Target, a TerB family tellurite resistance protein from a Vulcanimicrobiota bacterium (possibly a single domain of it): MNGLVQALFQMVWSDNIVSPEEVSALTVVLRKMGYSLPEVICLLDENLSEPPEEAPPLMLDHLFETREEQKQALEALMTICFSTGSIGPEQIGYIEGLVVRMGLTAEELEQLRQNAMKAGQSC

Starting design, a 68-residue minibinder: QSYIDLSENLDELFPLVKKMVKRHSKNKELAKIMLKAIYKLLENERKYVMSEEKFEEFRKFLEDKINN

Here is the predicted structure of the unmutated complex.
């Protein structure tokens, strides 16, 4: 399982509550990443039974070559965060660490936030 | 080829959902969350890719598993 997919499932479990909104947002995000419907079902089946083990820090610059790909990955994680209408301190801290590592400008961050809020709330 | 590829994927989806429901039989609340998310995803996509007959069959299957 690649590091982004692992981080998405960790985000869903971050407040120890798996919510319908988070899982619905997760399926949409996985589809946008190119997973087929059968693959999405298998990922849910295999990864939602219990909280994931701690993973290595997510290195978006190791997973994706371009800044735009890295921004899209971060947007996916933020989409999960915004799906429930409330964001926990663990989710905030995780996202802030990625923002700092990428060196996002305020304009880039605001665009990602708007995109992720729209995506997370339309699930 | 006049058929939409999703109708073939639906035949693949039934066994996967049955396996998922069996695996999570001891946590029915979690299984229902997963089933509802799958249902919503398919409903949003079905209007372009799925016969009404096959969707109705799958919908009834999902509703049965959600309620039982």
């Amino acid at each position: 399982m690649n590091g982004l997919v692992q981080a998405l499932f960790q985000m869903v479990w971050s407040d120890n509550i798996v919510s319908p909104e988070e899982v619905s947002a997760l399926t949409v995000v996985l589809r946008k990443m190119g997973y087929s419907l059968p693959e999405v079902i298998c990922l849910l089946d295999e990864n939602l039974s219990e909280p994931p083990e701690e993973a290595p820090p997510l290195m978006l610059d190791h997973l994706f070559e371009t800044r735009e790909e890295q921004k899209q990955a971060l947007e996916a994680l933020m989409t999960i965060c915004f799906s429930t209408g409330s964001i926990g301190p663990e989710q905030i801290g995780y996202i802030e660490g990625l923002v700092v590592r990428m060196g996002l400008t305020a304009e880039e961050l605001e665009q990602l936030r708007q995109n992720a809020m729209k995506a997370g709330q339309s699930c | 080829q006049s058929y939409i590829d999703l109708s073939e994927n639906l035949d693949e989806l039934f066994p996967l959902v049955k396996k998922m429901v069996k695996r999570h039989s001891k946590n029915k609340e979690l299984a229902k969350i997963m089933l509802k998310a799958i249902y919503k995803l398919l409903e949003n996509e079905r209007k372009y890719v799925m016969s009404e007959e096959k969707f109705e069959e799958f919908r009834k299957f999902l509703e049965d598993k959600i309620n039982n």

The site was a mostly helical surface, with hydrophobic residues such as the target's Val23, Leu37, Ile41 and Leu48 lying among charged ones, notably Arg31 and Asp45. The binder laid two helices across it. The first ran along the target from Leu37 to Ser49, while the second reached from Val18 and Pro20 to Arg31 and Leu37.

All structures and outcomes described here came from computational prediction, and none was measured in an experiment. Each mutant was made from the best design so far, called the template, and compared with it. Substitutions always refer to the binder.

The first mutant, Leu41Tyr, replaced a second-helix leucine that rested against the target's Val28, Arg31 and Leu37. It yielded a binder predicted to grip the target less firmly than the template. The tyrosine touched target Thr27, Arg31 and Leu37 and hydrogen-bonded to Arg31, but the salt bridge from binder Glu45 to that arginine disappeared, along with some packing by binder Leu30 and Ile38. The larger, more polar ring may have disturbed a better arrangement around the arginine.

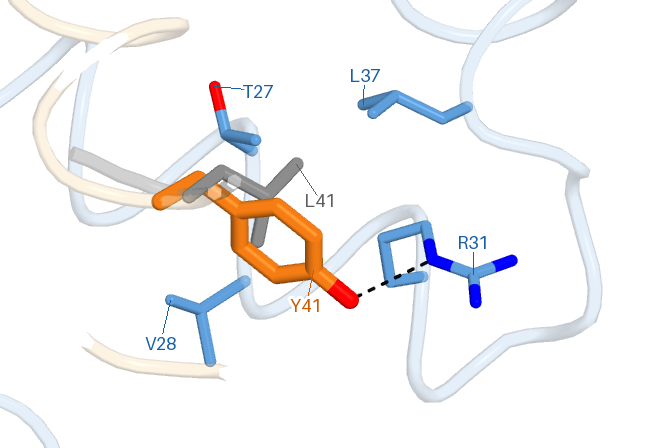
Leu41Tyr beside target Thr27, Val28, Arg31 and Leu37, with the old side chain in gray, the new one in orange and the target's residues in blue. Here and below, any dashes link polar atoms that lie close in one sampled model; the text counts only contacts that most of the models share.

His24Asn and Ile33Phe came together. The histidine had hydrogen-bonded to target Asp45 and touched Ser49, and the isoleucine had covered target Pro20 and Val23. For this mutant, the predicted affinity declined. The asparagine kept the hydrogen bond but no longer reached Ser49, while the phenylalanine lay over target Val18, Ser19 and Pro20, away from Val23. Binder Ile38 also lost target Leu44. Either substitution could have been responsible.

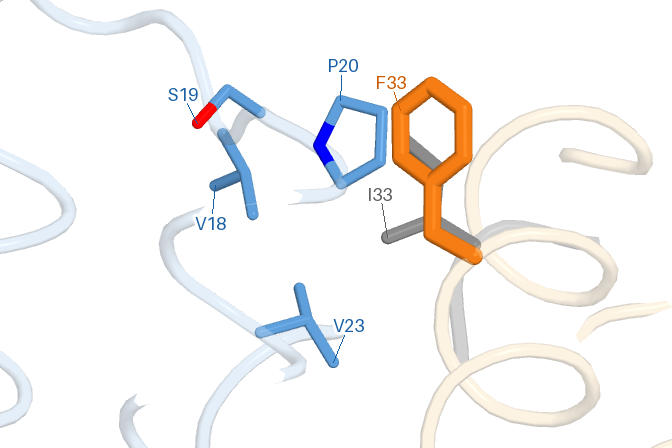
Ile33Phe with target Val18, Ser19, Pro20 and Val23.

Met20Arg changed a first-helix methionine that lay against target Asp45. With the arginine in place, modelled binding was far weaker than for the template, and no reliable bound structure emerged. An arginine beside an aspartate looks attractive on paper, but this position may be too enclosed for a bulky charged group. Without a structure, that remained a guess.

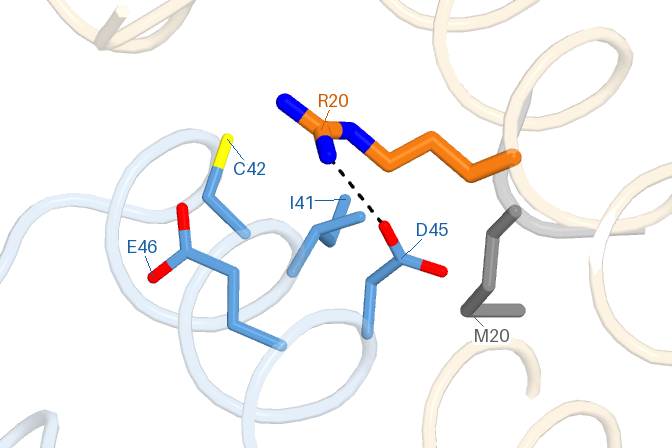
Met20Arg with target Ile41, Cys42, Asp45 and Glu46.

Ser2Pro and Asn44Arg altered two residues with no consistent target contact, one in the N-terminal loop and one on the second helix. Judged against the template, the pair conferred improved predicted binding. The proline stayed clear of the target, but the arginine reached target Val28, presumably using the hydrocarbon part of its side chain. Binder Ile38 and Lys40 lost packing against target Leu44 and Cys123, respectively. The added reach was a plausible cause, although the proline could have contributed. This mutant became the template.

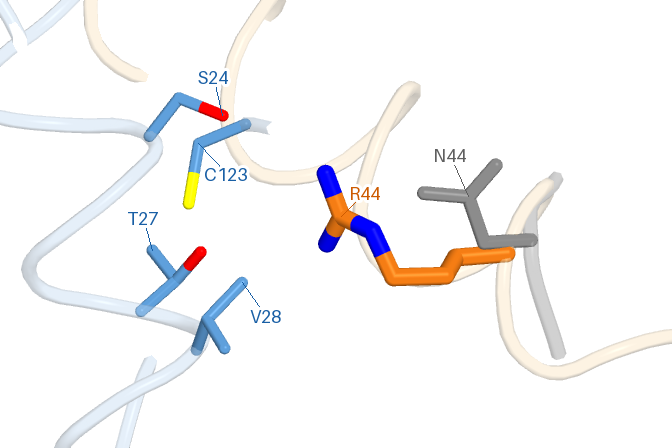
Asn44Arg with target Ser24, Thr27, Val28 and Cys123.

Leu42Ile exchanged a second-helix residue touching target Leu37 for its isomer. The modelled complex stayed about as strong as before. The isoleucine still met Leu37, though binder Arg44 slipped off target Val28. Side-chain shape seemed to matter little here, and the template was kept.

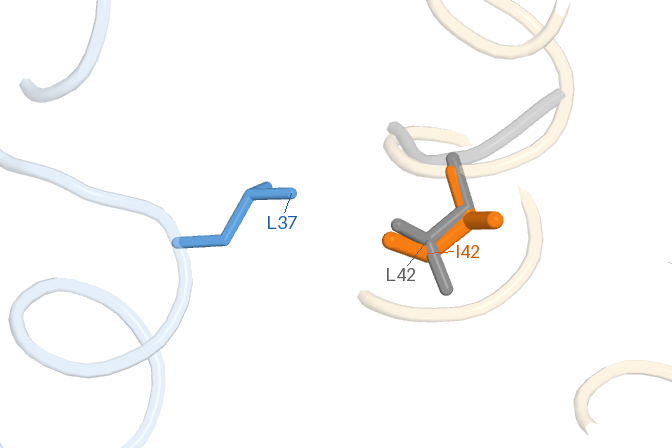
Leu42Ile with target Leu37.

Leu16Val and Ala37Ile changed a leucine that sat on target Pro38 and Cys42 and an alanine that faced target Val23. They rendered the binder far less potent in prediction, and it could not be placed on the target with confidence. An alanine at an interface often marks a close approach between backbones, where isoleucine would not fit. However, both new residues were β-branched and less favorable in helices, so either might have done the damage.

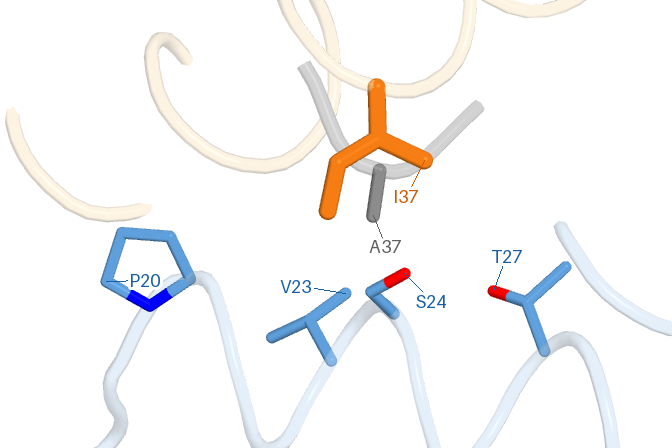
Ala37Ile with target Pro20, Val23, Ser24 and Thr27.

The next mutant combined His24Leu with Met34Ile. In the template, the histidine hydrogen-bonded to the side chain and backbone of target Asp45 and touched Ser49, while the methionine lay on target Leu44 and Leu48. The resulting binder was expected to hold the target less firmly. Leucine at position 24 retained only Ser49. The isoleucine kept both of the methionine's partners, but binder Leu30 lost target Leu48. Losing hold of Asp45 or fitting the leucines less well could each have explained the decline.

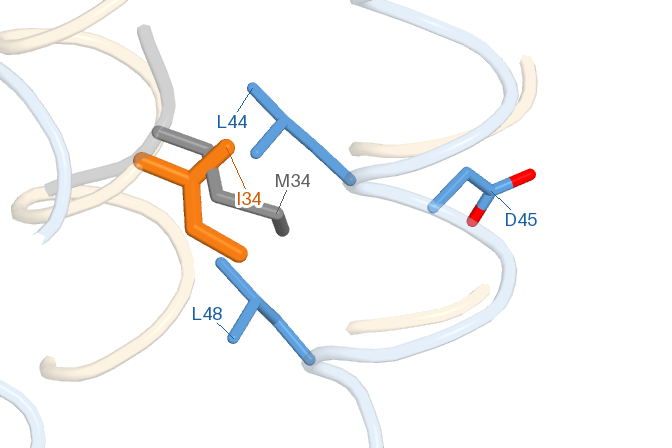
Met34Ile with target Leu44, Asp45 and Leu48.

Leu6Phe and Met34Arg paired a first-helix position that had no regular target contact with the same methionine on target Leu44 and Leu48. Computed affinity declined for this mutant. The phenylalanine found no partner. The arginine touched target Leu48 and hydrogen-bonded to its backbone, but left Leu44. Binder Leu30 and Leu41 picked up contacts, while binder Leu13 and His24 gave some up. A charged side chain was probably a poor match for this hydrophobic patch, though it was not tested alone.

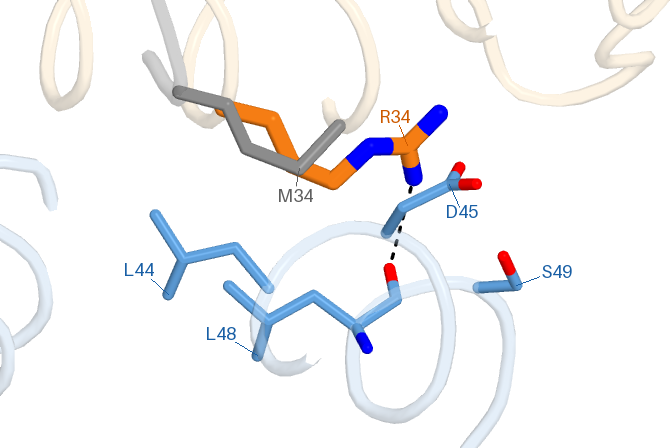
Met34Arg with target Leu44, Asp45, Leu48 and Ser49.

Ala37Ile returned with Glu45Asn, changing both the alanine against target Val23 and the glutamate that formed a salt bridge with target Arg31. With these in place, predicted binding was much weaker, and no dependable complex was obtained. Both mutants containing Ala37Ile had now behaved this way, which pointed to crowding at that position. Removing the glutamate's charge could also have been costly.

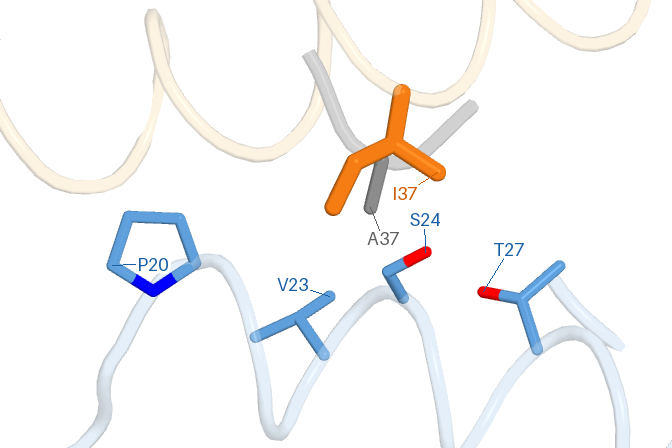
Ala37Ile shown against target Pro20, Val23, Ser24 and Thr27.

Lys19Arg and Ile33Met replaced a first-helix lysine that only grazed target Asp45 and an isoleucine then touching target Val18, Pro20 and Val23. Judged against the template, they made essentially no difference to predicted binding and were not retained. The arginine formed a salt bridge with Asp45, the methionine shifted onto target Ser19 and Pro20, and binder Arg44 lost target Val28. Gains and losses may have cancelled, or another salt bridge to an already engaged aspartate may have been worth little.

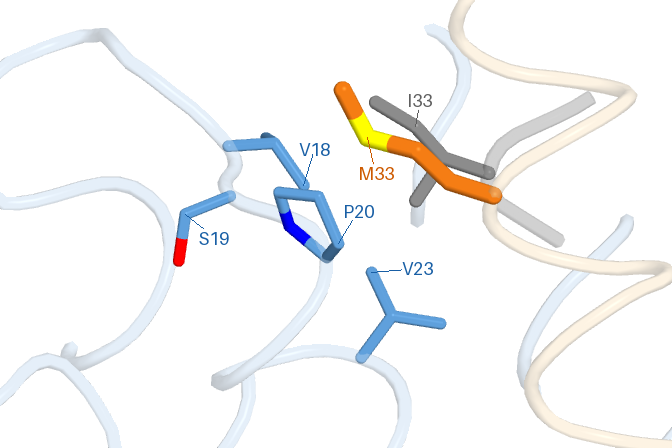
Ile33Met with target Val18, Ser19, Pro20 and Val23.

Arg23Tyr removed the arginine that paired with target Asp45, and the accompanying Leu42Met changed the leucine on target Leu37. Owing to these substitutions, the modelled complex weakened. The tyrosine only brushed target Asp45 and Ser49, the methionine kept Leu37, and binder Leu13 lost target Ile41. Since position 42 had already accepted another hydrophobic residue, the missing salt bridge was the likelier cause.

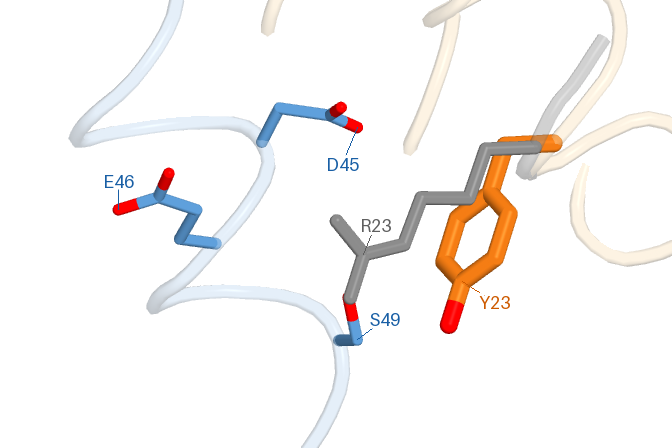
Arg23Tyr with target Asp45, Glu46 and Ser49.

Leu30Met and Leu42Val altered opposite ends of the second helix's contact face, where one leucine met target Val18 and Leu48 and the other met target Leu37. They left the binder about as potent as the template in prediction, and neither was carried forward. The methionine traded Leu48 for target Trp13, the shorter valine fell out of regular contact, and binder Arg44 again left target Val28. Both positions appeared tolerant, unless opposing effects had offset each other.

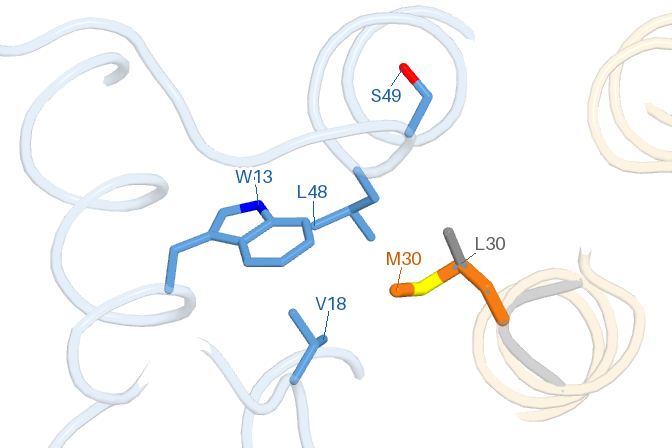
Leu30Met with target Trp13, Val18, Leu48 and Ser49.

Lys40Tyr and Glu45Gln changed a lysine in glancing contact with target Ser24 and Cys123, and the glutamate paired with target Arg31. This yielded a binder predicted to grip far less firmly. The tyrosine scarcely reached Ser24, and the glutamine scarcely reached Arg31. Binder Leu41, Leu42 and Arg44 all lost packing as well. Glutamine is close to glutamate in size but uncharged, so the result suggested that the salt bridge anchored this end of the helix, although the tyrosine could not be cleared.

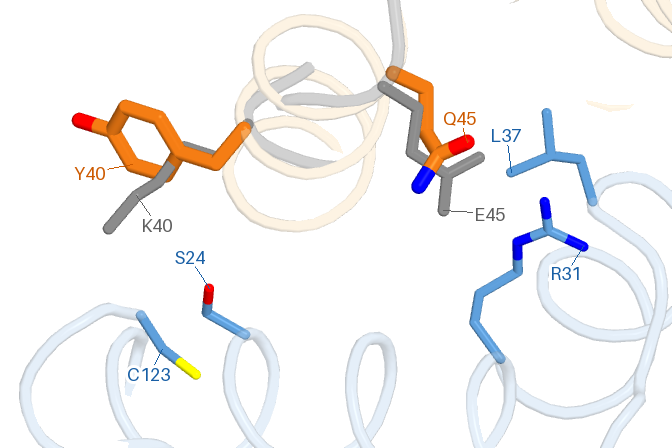
Glu45Gln and Lys40Tyr with target Ser24, Arg31, Leu37 and Cys123.

Met34Ala, made alone, cut back the side chain that covered target Leu44 and Leu48. For this mutant, the expected affinity declined. The alanine made only marginal contact with target Val23 and Leu48. Binder Ile38 picked up target Leu44, and binder Leu30 moved from target Leu48 to Trp13 and Ser49, while packing loosened at binder Leu41 and Arg44. Together with the isoleucine and arginine mutants, this suggested that the patch suited a long, flexible, nonpolar side chain.

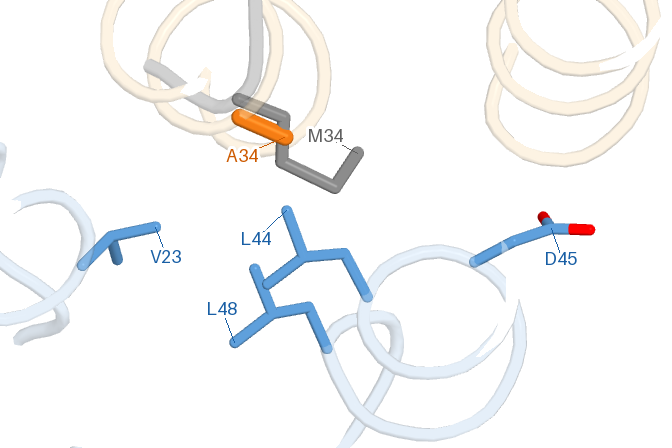
Met34Ala with target Val23, Leu44, Asp45 and Leu48.

Leu41Lys replaced the leucine that now lay against target Thr27, Arg31 and Leu37. With lysine in place, computed binding was far weaker than for the template. It still touched Arg31 and Leu37 but brought its positive charge close to the arginine's, and binder Leu42 and Arg44 lost their contacts. Repulsion probably compounded the loss of a compact nonpolar residue, which tyrosine had also failed to replace.

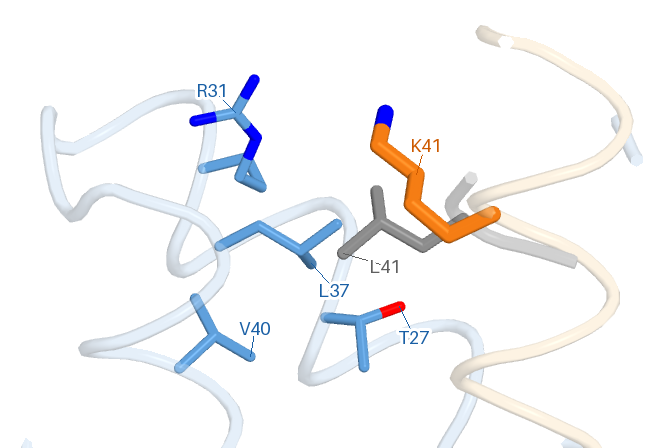
Leu41Lys with target Thr27, Arg31, Leu37 and Val40.

Arg44Met revisited the position that touched target Val28. Judged against the template, it conferred improved predicted binding. The methionine also lay on Val28, and binder Lys40 regained its packing on target Cys123, though binder Leu41 lost target Thr27 and binder Leu42 lost target Leu37. The contacts alone did not explain the gain, but methionine plausibly offered the valine similar reach without a charge. This mutant became the template.

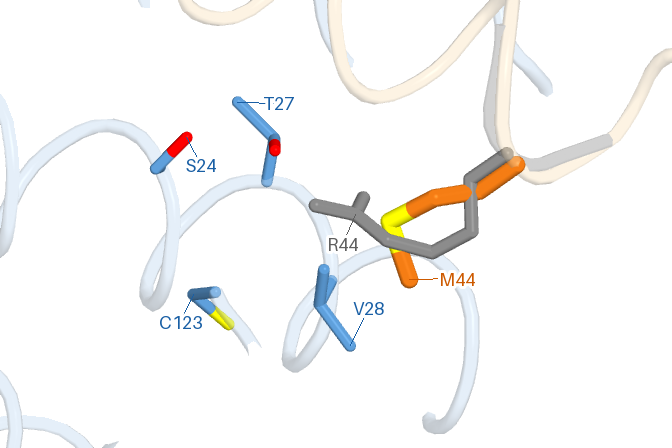
Arg44Met with target Ser24, Thr27, Val28 and Cys123.

Leu16Tyr and Ile33Leu changed the leucine on target Pro38 and Cys42 and the isoleucine on target Pro20 and Val23. Owing to the pair, the predicted complex weakened sharply. The tyrosine kept both contacts and added target Ile41, while the new leucine exchanged Val23 for target Val18. Little in these contacts accounted for so large a drop. The ring may have been too bulky, but the effects could not be separated.

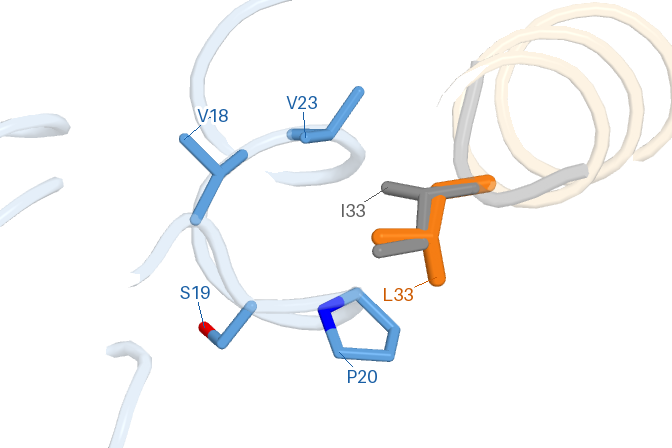
Ile33Leu with target Val18, Ser19, Pro20 and Val23.

Asn9Gln and His24Phe both lay on the first helix. The asparagine had hardly reached target Pro38, and the histidine had hydrogen-bonded to target Asp45 and touched Ser49. These substitutions rendered the binder more potent in prediction. The longer glutamine rested on Pro38 and hydrogen-bonded to the backbone of target Leu37. The phenylalanine gave up hydrogen bonding but covered target Asp45, Leu48 and Ser49, while binder Leu30 lost Leu48. A broad ring may have filled this spot better than asparagine or leucine had, though the glutamine could equally have supplied the gain. Both entered the template.

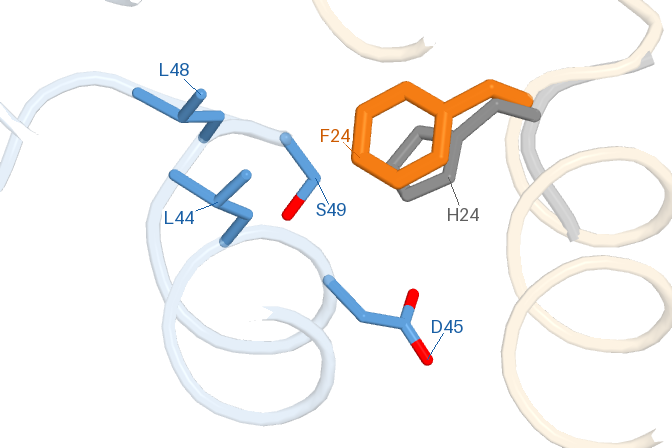
His24Phe with target Leu44, Asp45, Leu48 and Ser49.

Leu16Ala and Leu30Met changed the leucine on target Pro38 and Cys42 and the leucine on target Val18. They yielded a binder predicted to grip about as firmly as the template, which was kept. The alanine touched target Ile41 instead, and the methionine added target Trp13 to Val18. The leucine's packing at position 16 therefore seemed dispensable, at least in this pairing. Any harm from valine or tyrosine there more likely came from awkward shape or bulk.

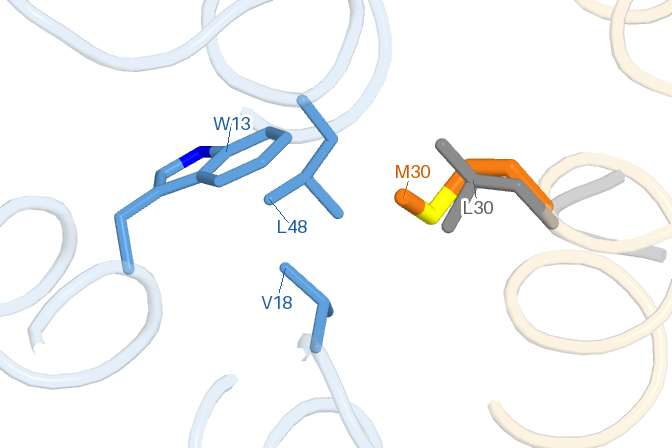
Leu30Met with target Trp13, Val18 and Leu48.

The best design overall was the template produced by Asn9Gln and His24Phe: QPYIDLSEQLDELFPLVKKMVKRFSKNKELAKIMLKAIYKLLEMERKYVMSEEKFEEFRKFLEDKINN

It differed from the start by Ser2Pro, Asn9Gln, His24Phe and Asn44Met, the last reached by way of arginine. Its predicted binding was far better than the starting design's, and its interface was modelled with confidence.

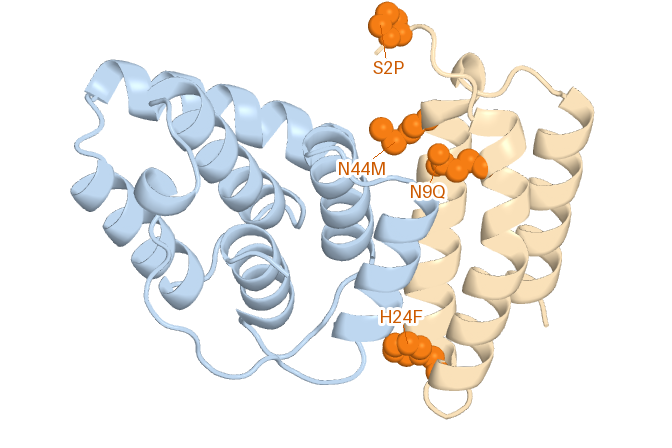
The whole final complex, with the target in pale blue, the binder in pale orange and the side chains that differ from the start as orange spheres.

For this target, the predictions favored a nonpolar contact face flanked by complementary charges. The clearest preferences, each from single substitutions, were for binder Met20 against target Asp45, Met34 on target Leu44 and Leu48, Leu41 between target Arg31 and Leu37, and Met44 on target Val28. Paired substitutions gave less certain support for a small residue at binder position 37, glutamate at 45 facing target Arg31, arginine at 23 facing target Asp45, and glutamine at 9 together with phenylalanine at 24. Binder Leu13 and Ile38 also contributed packing on target Ile41 but were never varied, while positions 30 and 42 seemed to accept other aliphatic side chains or methionine.

The predictions disfavored positive charge at binder positions 20, 34 and 41, shortening Met34 and placing tyrosine at 41. More tentatively, they argued against added bulk at 16 or 37 and against removing either salt bridge. A new hydrogen bond or salt bridge did not by itself improve predicted binding, so any such addition should leave the existing packing and charge pairs intact.